# Side-chain choices in a minibinder against a BolA family protein

The target is a BolA family transcriptional regulator, possibly a single domain of it. The binding site spans a helix, the strands beside it and the adjoining loops. All structures and effects on binding described here are predicted by computation, and none has been measured.

Target sequence: MVIAIHELERIVKQSFPDADIKIHDLAGDDDHYHLKINSKCFLGKTKIEQHKMVYKALEGQSIHALQLETNT

Starting minibinder, 79 residues: SIERDMQEFLDAMVRRGLSPEDAELIRAFMRRVARYARKGSISDRIVRMAARRALRTLRREGDTDAGYLTFHRIVAAAE

Predicted starting complex, target first:
């Protein structure tokens, strides 16, 4: 199951309400996304921890290719 | 094989102190990458290069975060 970009944004915003979120559909196929998230929730956390938080928020979604950038 | 190269990199990160929880996150990501490669969504050559560069970065810098980020960036940039 693939996820539309607006649904992806909604899920991410629910998990990170303070976040500055940018999503690009790299291939235009609702399956390959570049997600940039800036959130204070990431302060003091390693990149592995930041990515873990995001992937956990997307658990249950079928996302095949996700280029993920996380910053404070 | 891509699985062998990815496993070698993950094993090296675990030896450097990567927690079991973080190792499982990375293993799950690697399973997804392997699935993409079987479907032809990413080439085996790119996955192998990512794993090998990540291992070199890890050995050079001694930093599991840097190793992971190197692997993730190369794989994530592939189409």
């Amino acid at each position: 199951m693939v996820i539309a970009i607006h649904e992806l944004e909604r899920i991410v915003k629910q998990s990170f309400p303070d976040a500055d979120i940018k999503i690009h559909d790299l291939a235009g196929d609702d399956d390959h996304y570049h997600l940039k998230i800036n959130s204070k929730c990431f302060l003091g956390k390693t990149k592995i921890e930041q990515h873990k938080m995001v992937y956990k928020a997307l658990e249950g979604q079928s996302i095949h290719a996700l280029q993920l950038e996380t910053n404070t | 094989s891509i699985e062998r190269d990815m496993q070698e990199f993950l094993d090296a990160m675990v030896r450097r102190g990567l927690s079991p929880e973080d190792a499982e996150l990375i293993r799950a990501f690697m399973r997804r990458v392997a699935r993409y490669a079987r479907k032809g969504s990413i080439s085996d050559r790119i996955v192998r290069m990512a794993a090998r560069r990540a291992l070199r970065t890890l050995r050079r810098e001694g930093d599991t975060d840097a190793g992971y980020l190197t692997f993730h960036r190369i794989v994530a940039a592939a189409e």

On the target, T46 leads into a helix bearing K47, I48, E49, H51, K52 and Y55, while H64 leads into a strand that includes A65 to L68. The binder faces this surface with helices 2 and 4. Each variant is made from the current lead and compared with it, beginning with the starting design.

## The target helix and its neighboring strand

Y68E replaces a tyrosine on binder helix 4 that rests against target I48 and H51 and hydrogen-bonds to H51. Predicted affinity decreases sharply, and the variant cannot be placed reliably on the target. A charged glutamate is probably a poor substitute for a ring covering this partly nonpolar patch.

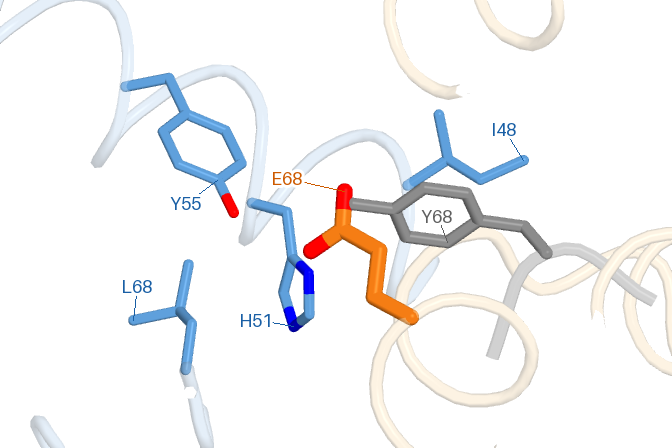
Y68E laid onto the earlier pose, with the old side chain in gray, the new one in orange and target I48, H51, Y55 and L68 in blue. Throughout, dashed lines are the polar contacts of just the one model drawn; some don't hold up in repeat predictions, and the text doesn't count them.

R32I changes a helix 2 arginine that only grazes target Y55. The variant scores about level with the current lead and is not kept. Isoleucine settles against target I63, but that nonpolar contact appears to bring no net benefit.

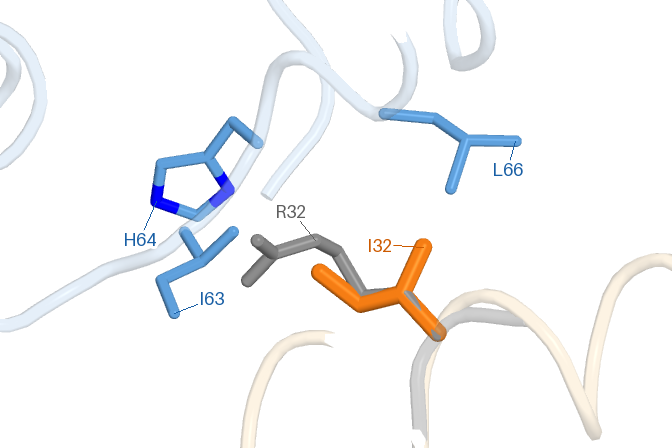
R32I near target I63, H64 and L66, with the old binder laid onto the new pose.

A77L enlarges a helix 4 alanine that has no consistent partner on the target. Predicted affinity is essentially unchanged, so alanine stays. Leucine just reaches target Q67, probably burying too little surface to matter.

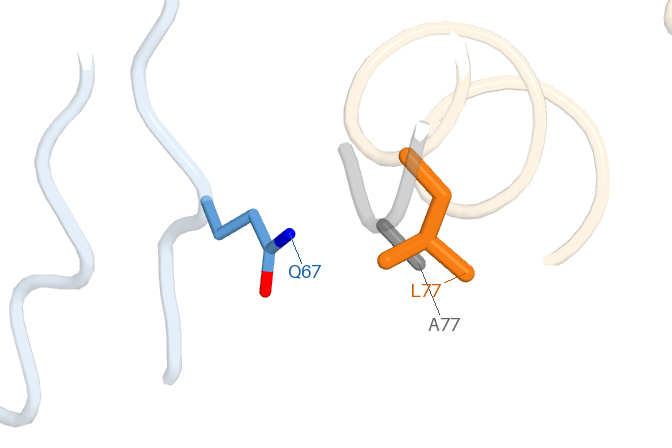
A77L beside target Q67.

Y68L puts an aliphatic side chain in place of the tyrosine that contacts target I48 and H51. It scores far below the current lead, and no dependable binding pose emerges. Since neither leucine nor glutamate can stand in, the position likely needs the ring's shape, its hydrogen bond or both.

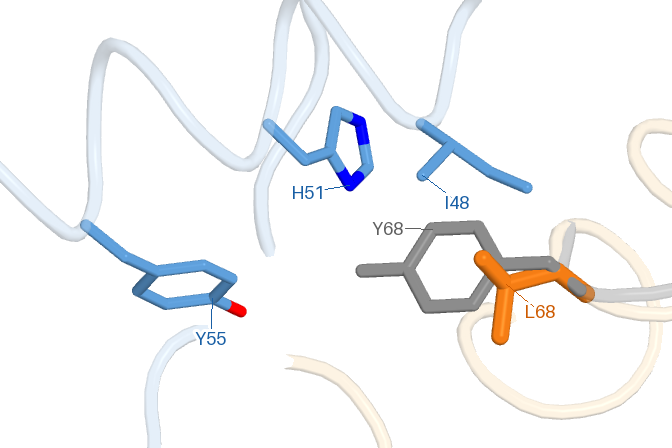
Y68L laid onto the earlier pose, with target I48, H51 and Y55.

## The binder's tail and the target's H64 loop

E79A trims the binder's terminal glutamate, which makes no lasting contact with the target. Predicted affinity increases, and this variant becomes the current lead. Alanine merely brushes target H32, so the contacts do not explain the gain, though shedding a negative charge may help.

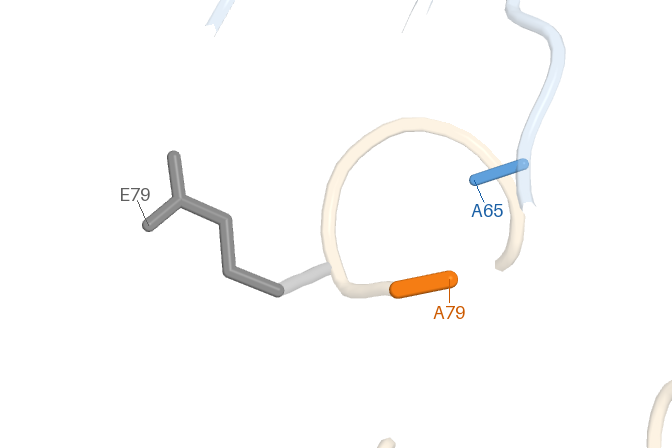
E79A near target A65, with the old binder laid onto the new pose.

Y36W exchanges a helix 2 tyrosine that lies against target H64 and hydrogen-bonds to its backbone. The variant scores above the current lead, and the edit is carried forward. Tryptophan keeps both interactions and also covers target A65, while the backbone of binder A79 gains a hydrogen bond to H64. The broader ring plausibly fits better where loop meets strand.

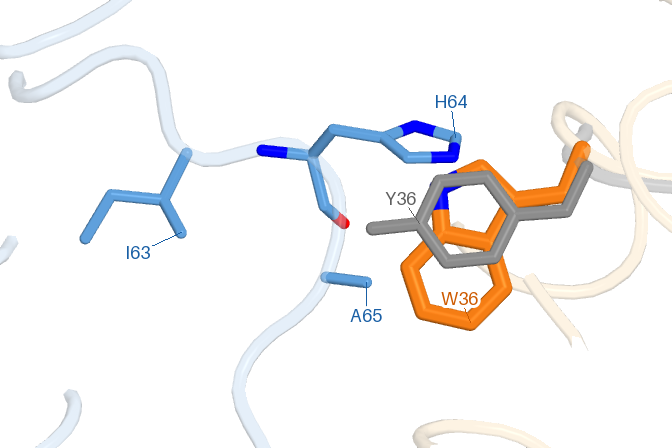
Y36W with target I63, H64 and A65.

## The face and N-terminal end of the target helix

H72E alters a helix 4 histidine that leans on target H51 and hydrogen-bonds to Y55. The result is a large decrease in predicted affinity. Glutamate still bonds to Y55 but loses the H51 contact, and binder R32 loses its hydrogen bond to the target I63 backbone. This suggests that the ring's packing matters beyond the polar link to Y55.

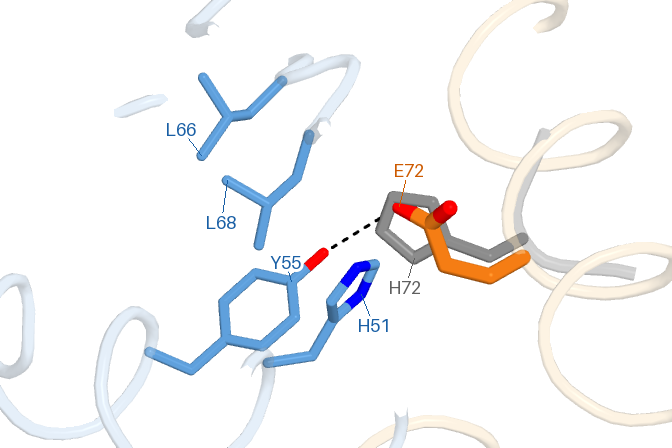
H72E among target H51, Y55, L66 and L68.

L18F acts on a binder loop, where leucine makes marginal contact with target I48. This variant scores far below the current lead. Phenylalanine meets I48 more fully and binder H72 gains contact with target L68, but the bond from binder A79 to target H64 disappears. The added bulk may disturb the loop or shift how the binder sits.

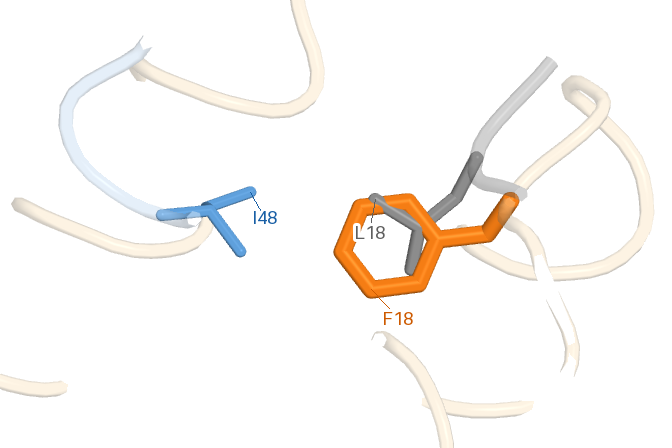
L18F next to target I48.

D65M replaces a helix 4 aspartate that nestles against target T46 and K47 and hydrogen-bonds to the backbone of K47 and I48. Predicted affinity decreases steeply, leaving no well-defined complex. Aspartate probably caps the exposed backbone NH groups at the start of the target helix, a job for which methionine is poorly suited.

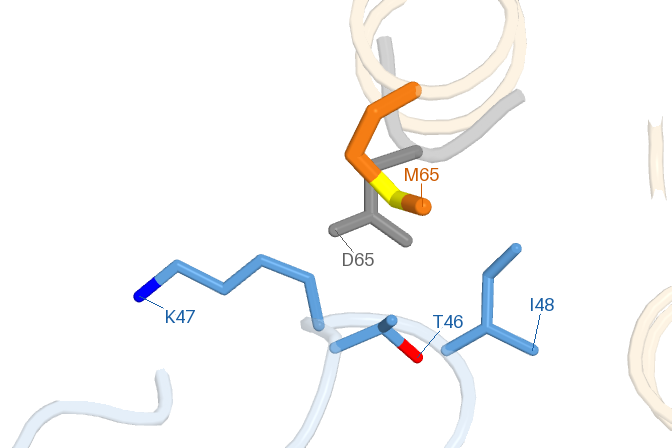
D65M with target T46, K47 and I48.

L69F introduces a ring where a helix 4 leucine lies along target K47. The variant scores far below the current lead. Phenylalanine finds no stable contact, and hydrogen bonds are lost from binder R32 to target I63 and from binder A79 to target H32 and H64. Such scattered losses suggest that the ring unsettles the wider interface.

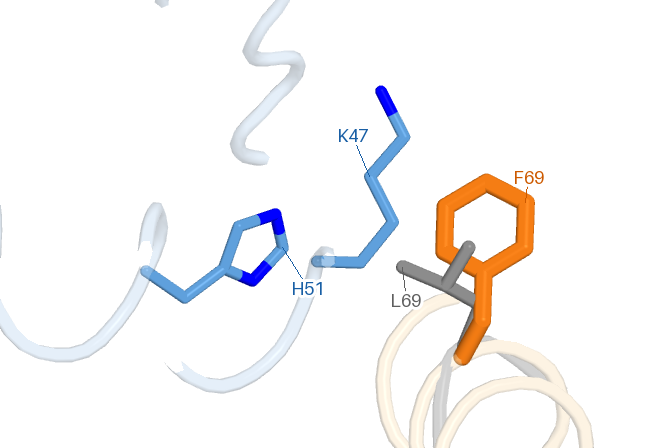
L69F near target K47 and H51.

D65P substitutes proline for the aspartate bonded to the backbone of target K47 and I48. Predicted affinity decreases. Proline touches target T46 and I48 but makes neither hydrogen bond, and binder A79 loses its bond to target H32. Nonpolar contact apparently cannot make up for the missing cap.

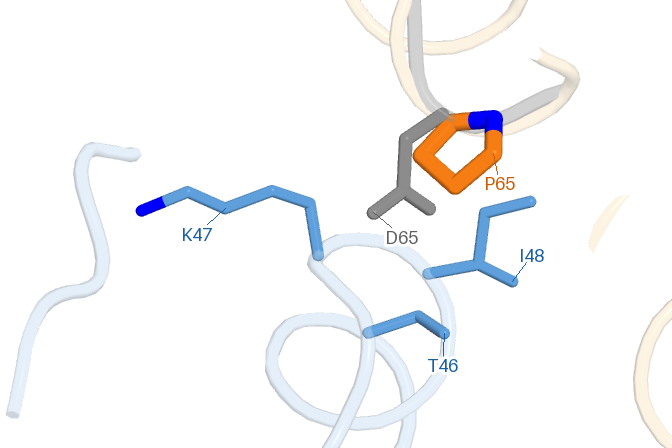
D65P beside target T46, K47 and I48.

D65W places a large aromatic group where the same aspartate meets target T46, K47 and I48. It scores far below the current lead, with no trustworthy pose. Tryptophan cannot accept the backbone hydrogen bonds and may also crowd the end of the helix. The current lead still carries only E79A and Y36W.

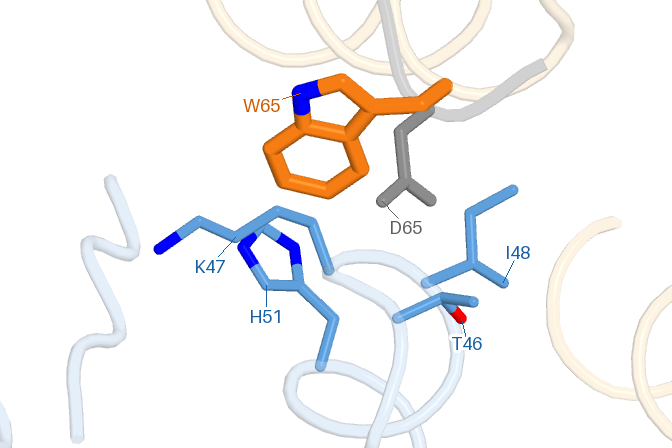
D65W with target T46, K47, I48 and H51.

## The strand and the rim of the site

A76T modifies a helix 4 alanine that sits against target Q67. Predicted affinity increases, making this the current lead. Threonine holds on to Q67 and adds target L66, so its small branched side chain probably fills spare room along the strand.

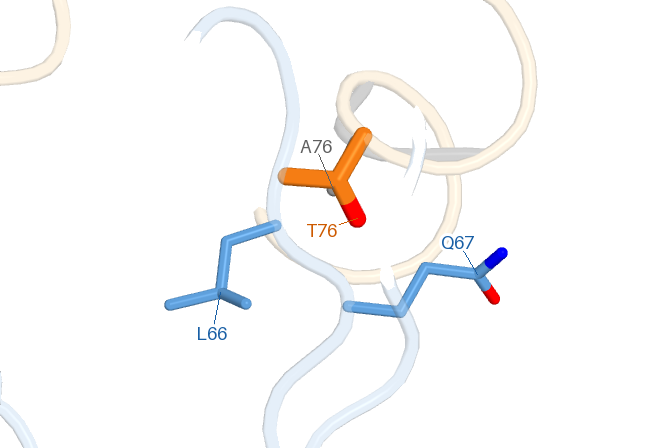
A76T with target L66 and Q67.

L18M gives a flexible side chain to the loop position where leucine skims target I48. The variant scores below the current lead. Methionine touches I48 just as lightly, and binder I26 loses its own contact with that residue. Taken with L18F, this suggests that leucine helps position the surrounding parts of the binder.

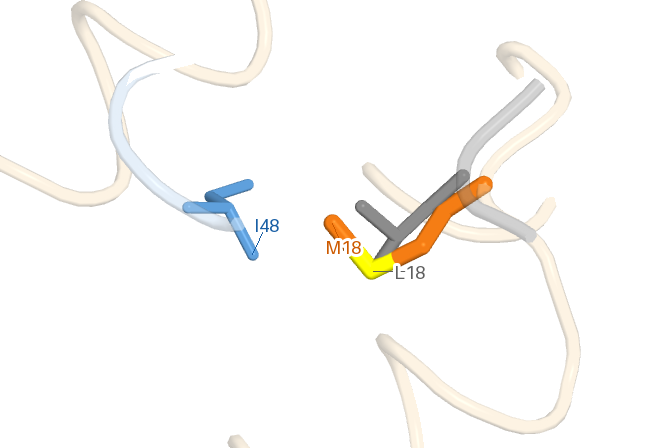
L18M next to target I48.

## Across the target helix

E21K and D65M come together. Binder E21, on helix 2, forms a salt bridge with target K52, while D65 bonds to the backbone of target K47 and I48. Predicted affinity decreases, and neither edit is kept.

The new lysine pairs with target E49, and methionine rests on T46, K47 and I48 without the backbone bonds. Binder D22 trades its K52 salt bridge for a hydrogen bond to target T46, and binder L25 reaches E49. The lost cap is a likely cost. The drop is milder than for D65M alone, but the current lead has also changed, so E21K cannot be credited with the difference.

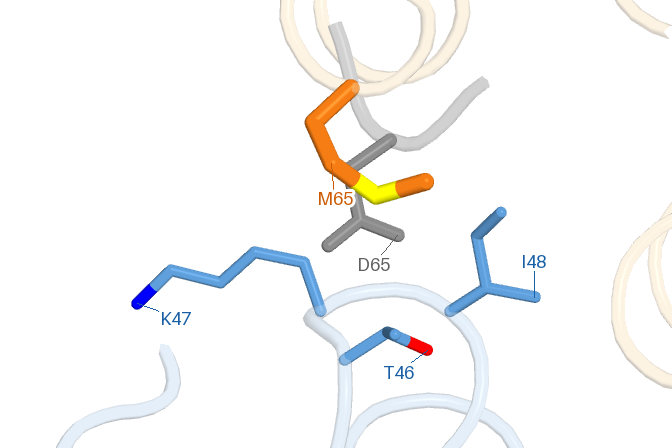
D65M, from the paired variant, with target T46, K47 and I48.

L25F and R32Q both change helix 2, where leucine contacts target K52 and arginine now hydrogen-bonds to the backbone of target I63 and H64. The pair scores above the current lead, and both edits are carried forward.

Phenylalanine spreads across target I48, H51, K52 and Y55, glutamine has no regular partner, and binder H72 gains packing against Y55. Fuller coverage of the target helix is a plausible cause, although neither edit is tested alone.

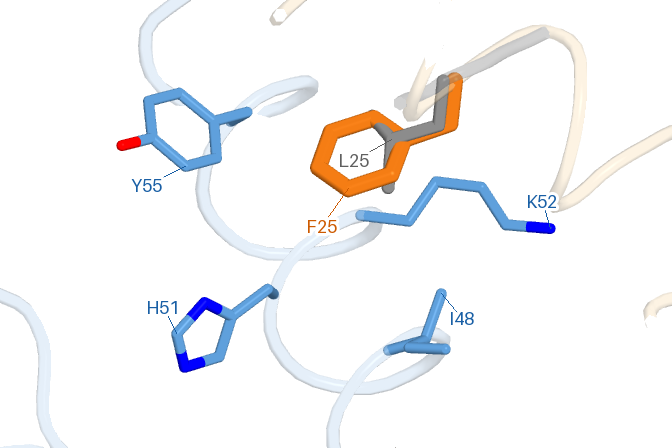
L25F, from the paired variant, with target I48, H51, K52 and Y55.

L69Y swaps the leucine beside target K47 for tyrosine. Predicted affinity decreases, and leucine stays. Tyrosine contacts K47 and H51 and hydrogen-bonds to the target L68 backbone, so the contacts alone do not account for the loss. As with phenylalanine, a rigid ring may be awkward to accommodate here.

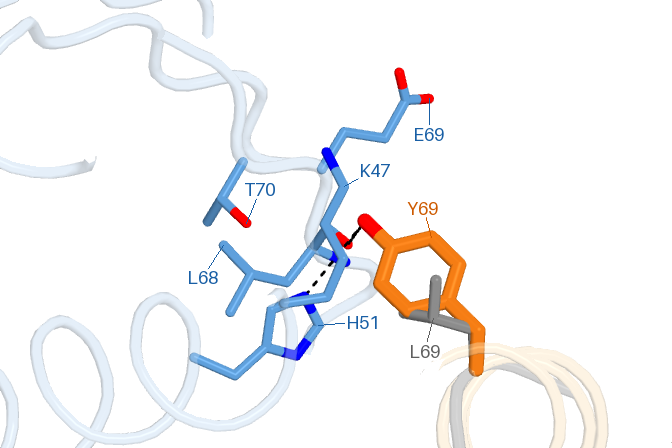
L69Y among target K47, H51, L68, E69 and T70.

D22I removes a helix 2 aspartate that touches target I48 and forms a salt bridge with K52, but also lies near the like-charged E49. The variant scores about the same as the current lead and is not adopted. Isoleucine lies against I48 and E49, and relief of the repulsion may offset the lost salt bridge.

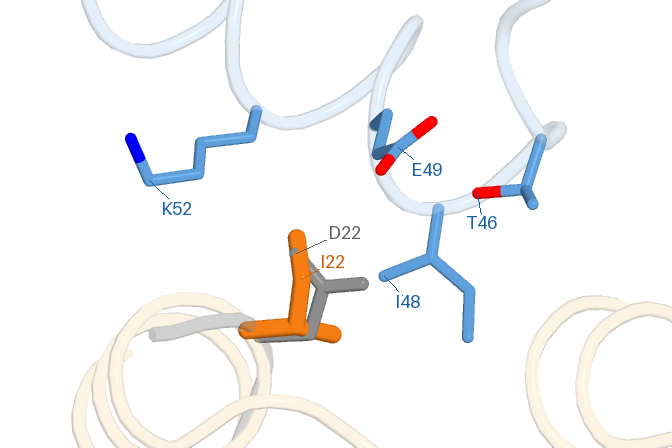
D22I with target T46, I48, E49 and K52.

## The interface as a whole

The best design carries L25F, R32Q, Y36W, A76T and E79A. It scores far above the starting design, and its interface is predicted with confidence.

Final sequence: SIERDMQEFLDAMVRRGLSPEDAEFIRAFMRQVARWARKGSISDRIVRMAARRALRTLRREGDTDAGYLTFHRIVTAAA

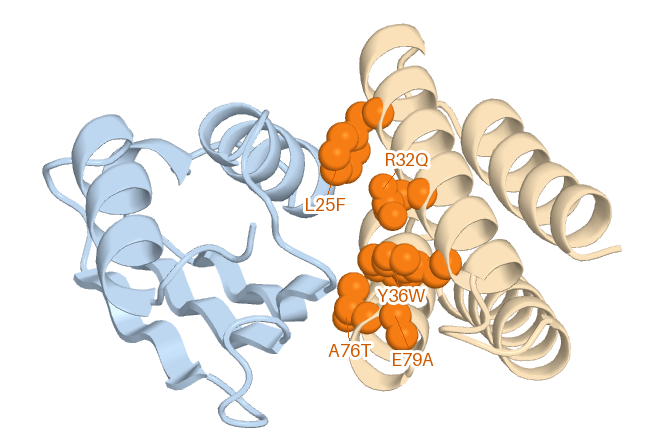
The final complex, with the target in pale blue, the binder in pale orange and side chains that differ from the start as orange spheres.

The predictions favor a binder that combines specific hydrogen bonds with ring packing on the target helix. On binder helix 4, that means D65 at the backbone of target K47 and I48, Y68 against I48 and H51, and H72 against H51 and Y55. Every replacement tried at these positions lowers predicted affinity, usually by a large margin.

Along the target's loop and strand, the predictions favor a broad ring, W36, at H64 and A65, and a small branched residue, T76, at L66 and Q67. Alanine is preferred to glutamate at binder position 79. F25 across the target helix is favored in combination with Q32. Binder E21 and D22 both pair with target K52, although position 22 accepts isoleucine about equally well.

The edits to avoid are hydrophobic replacements for binder D65, loss of the ring at 68 or 72, aromatic residues in place of L69, and phenylalanine or methionine in place of L18. At these two leucines, even an edit that adds contact with the target lowers predicted affinity.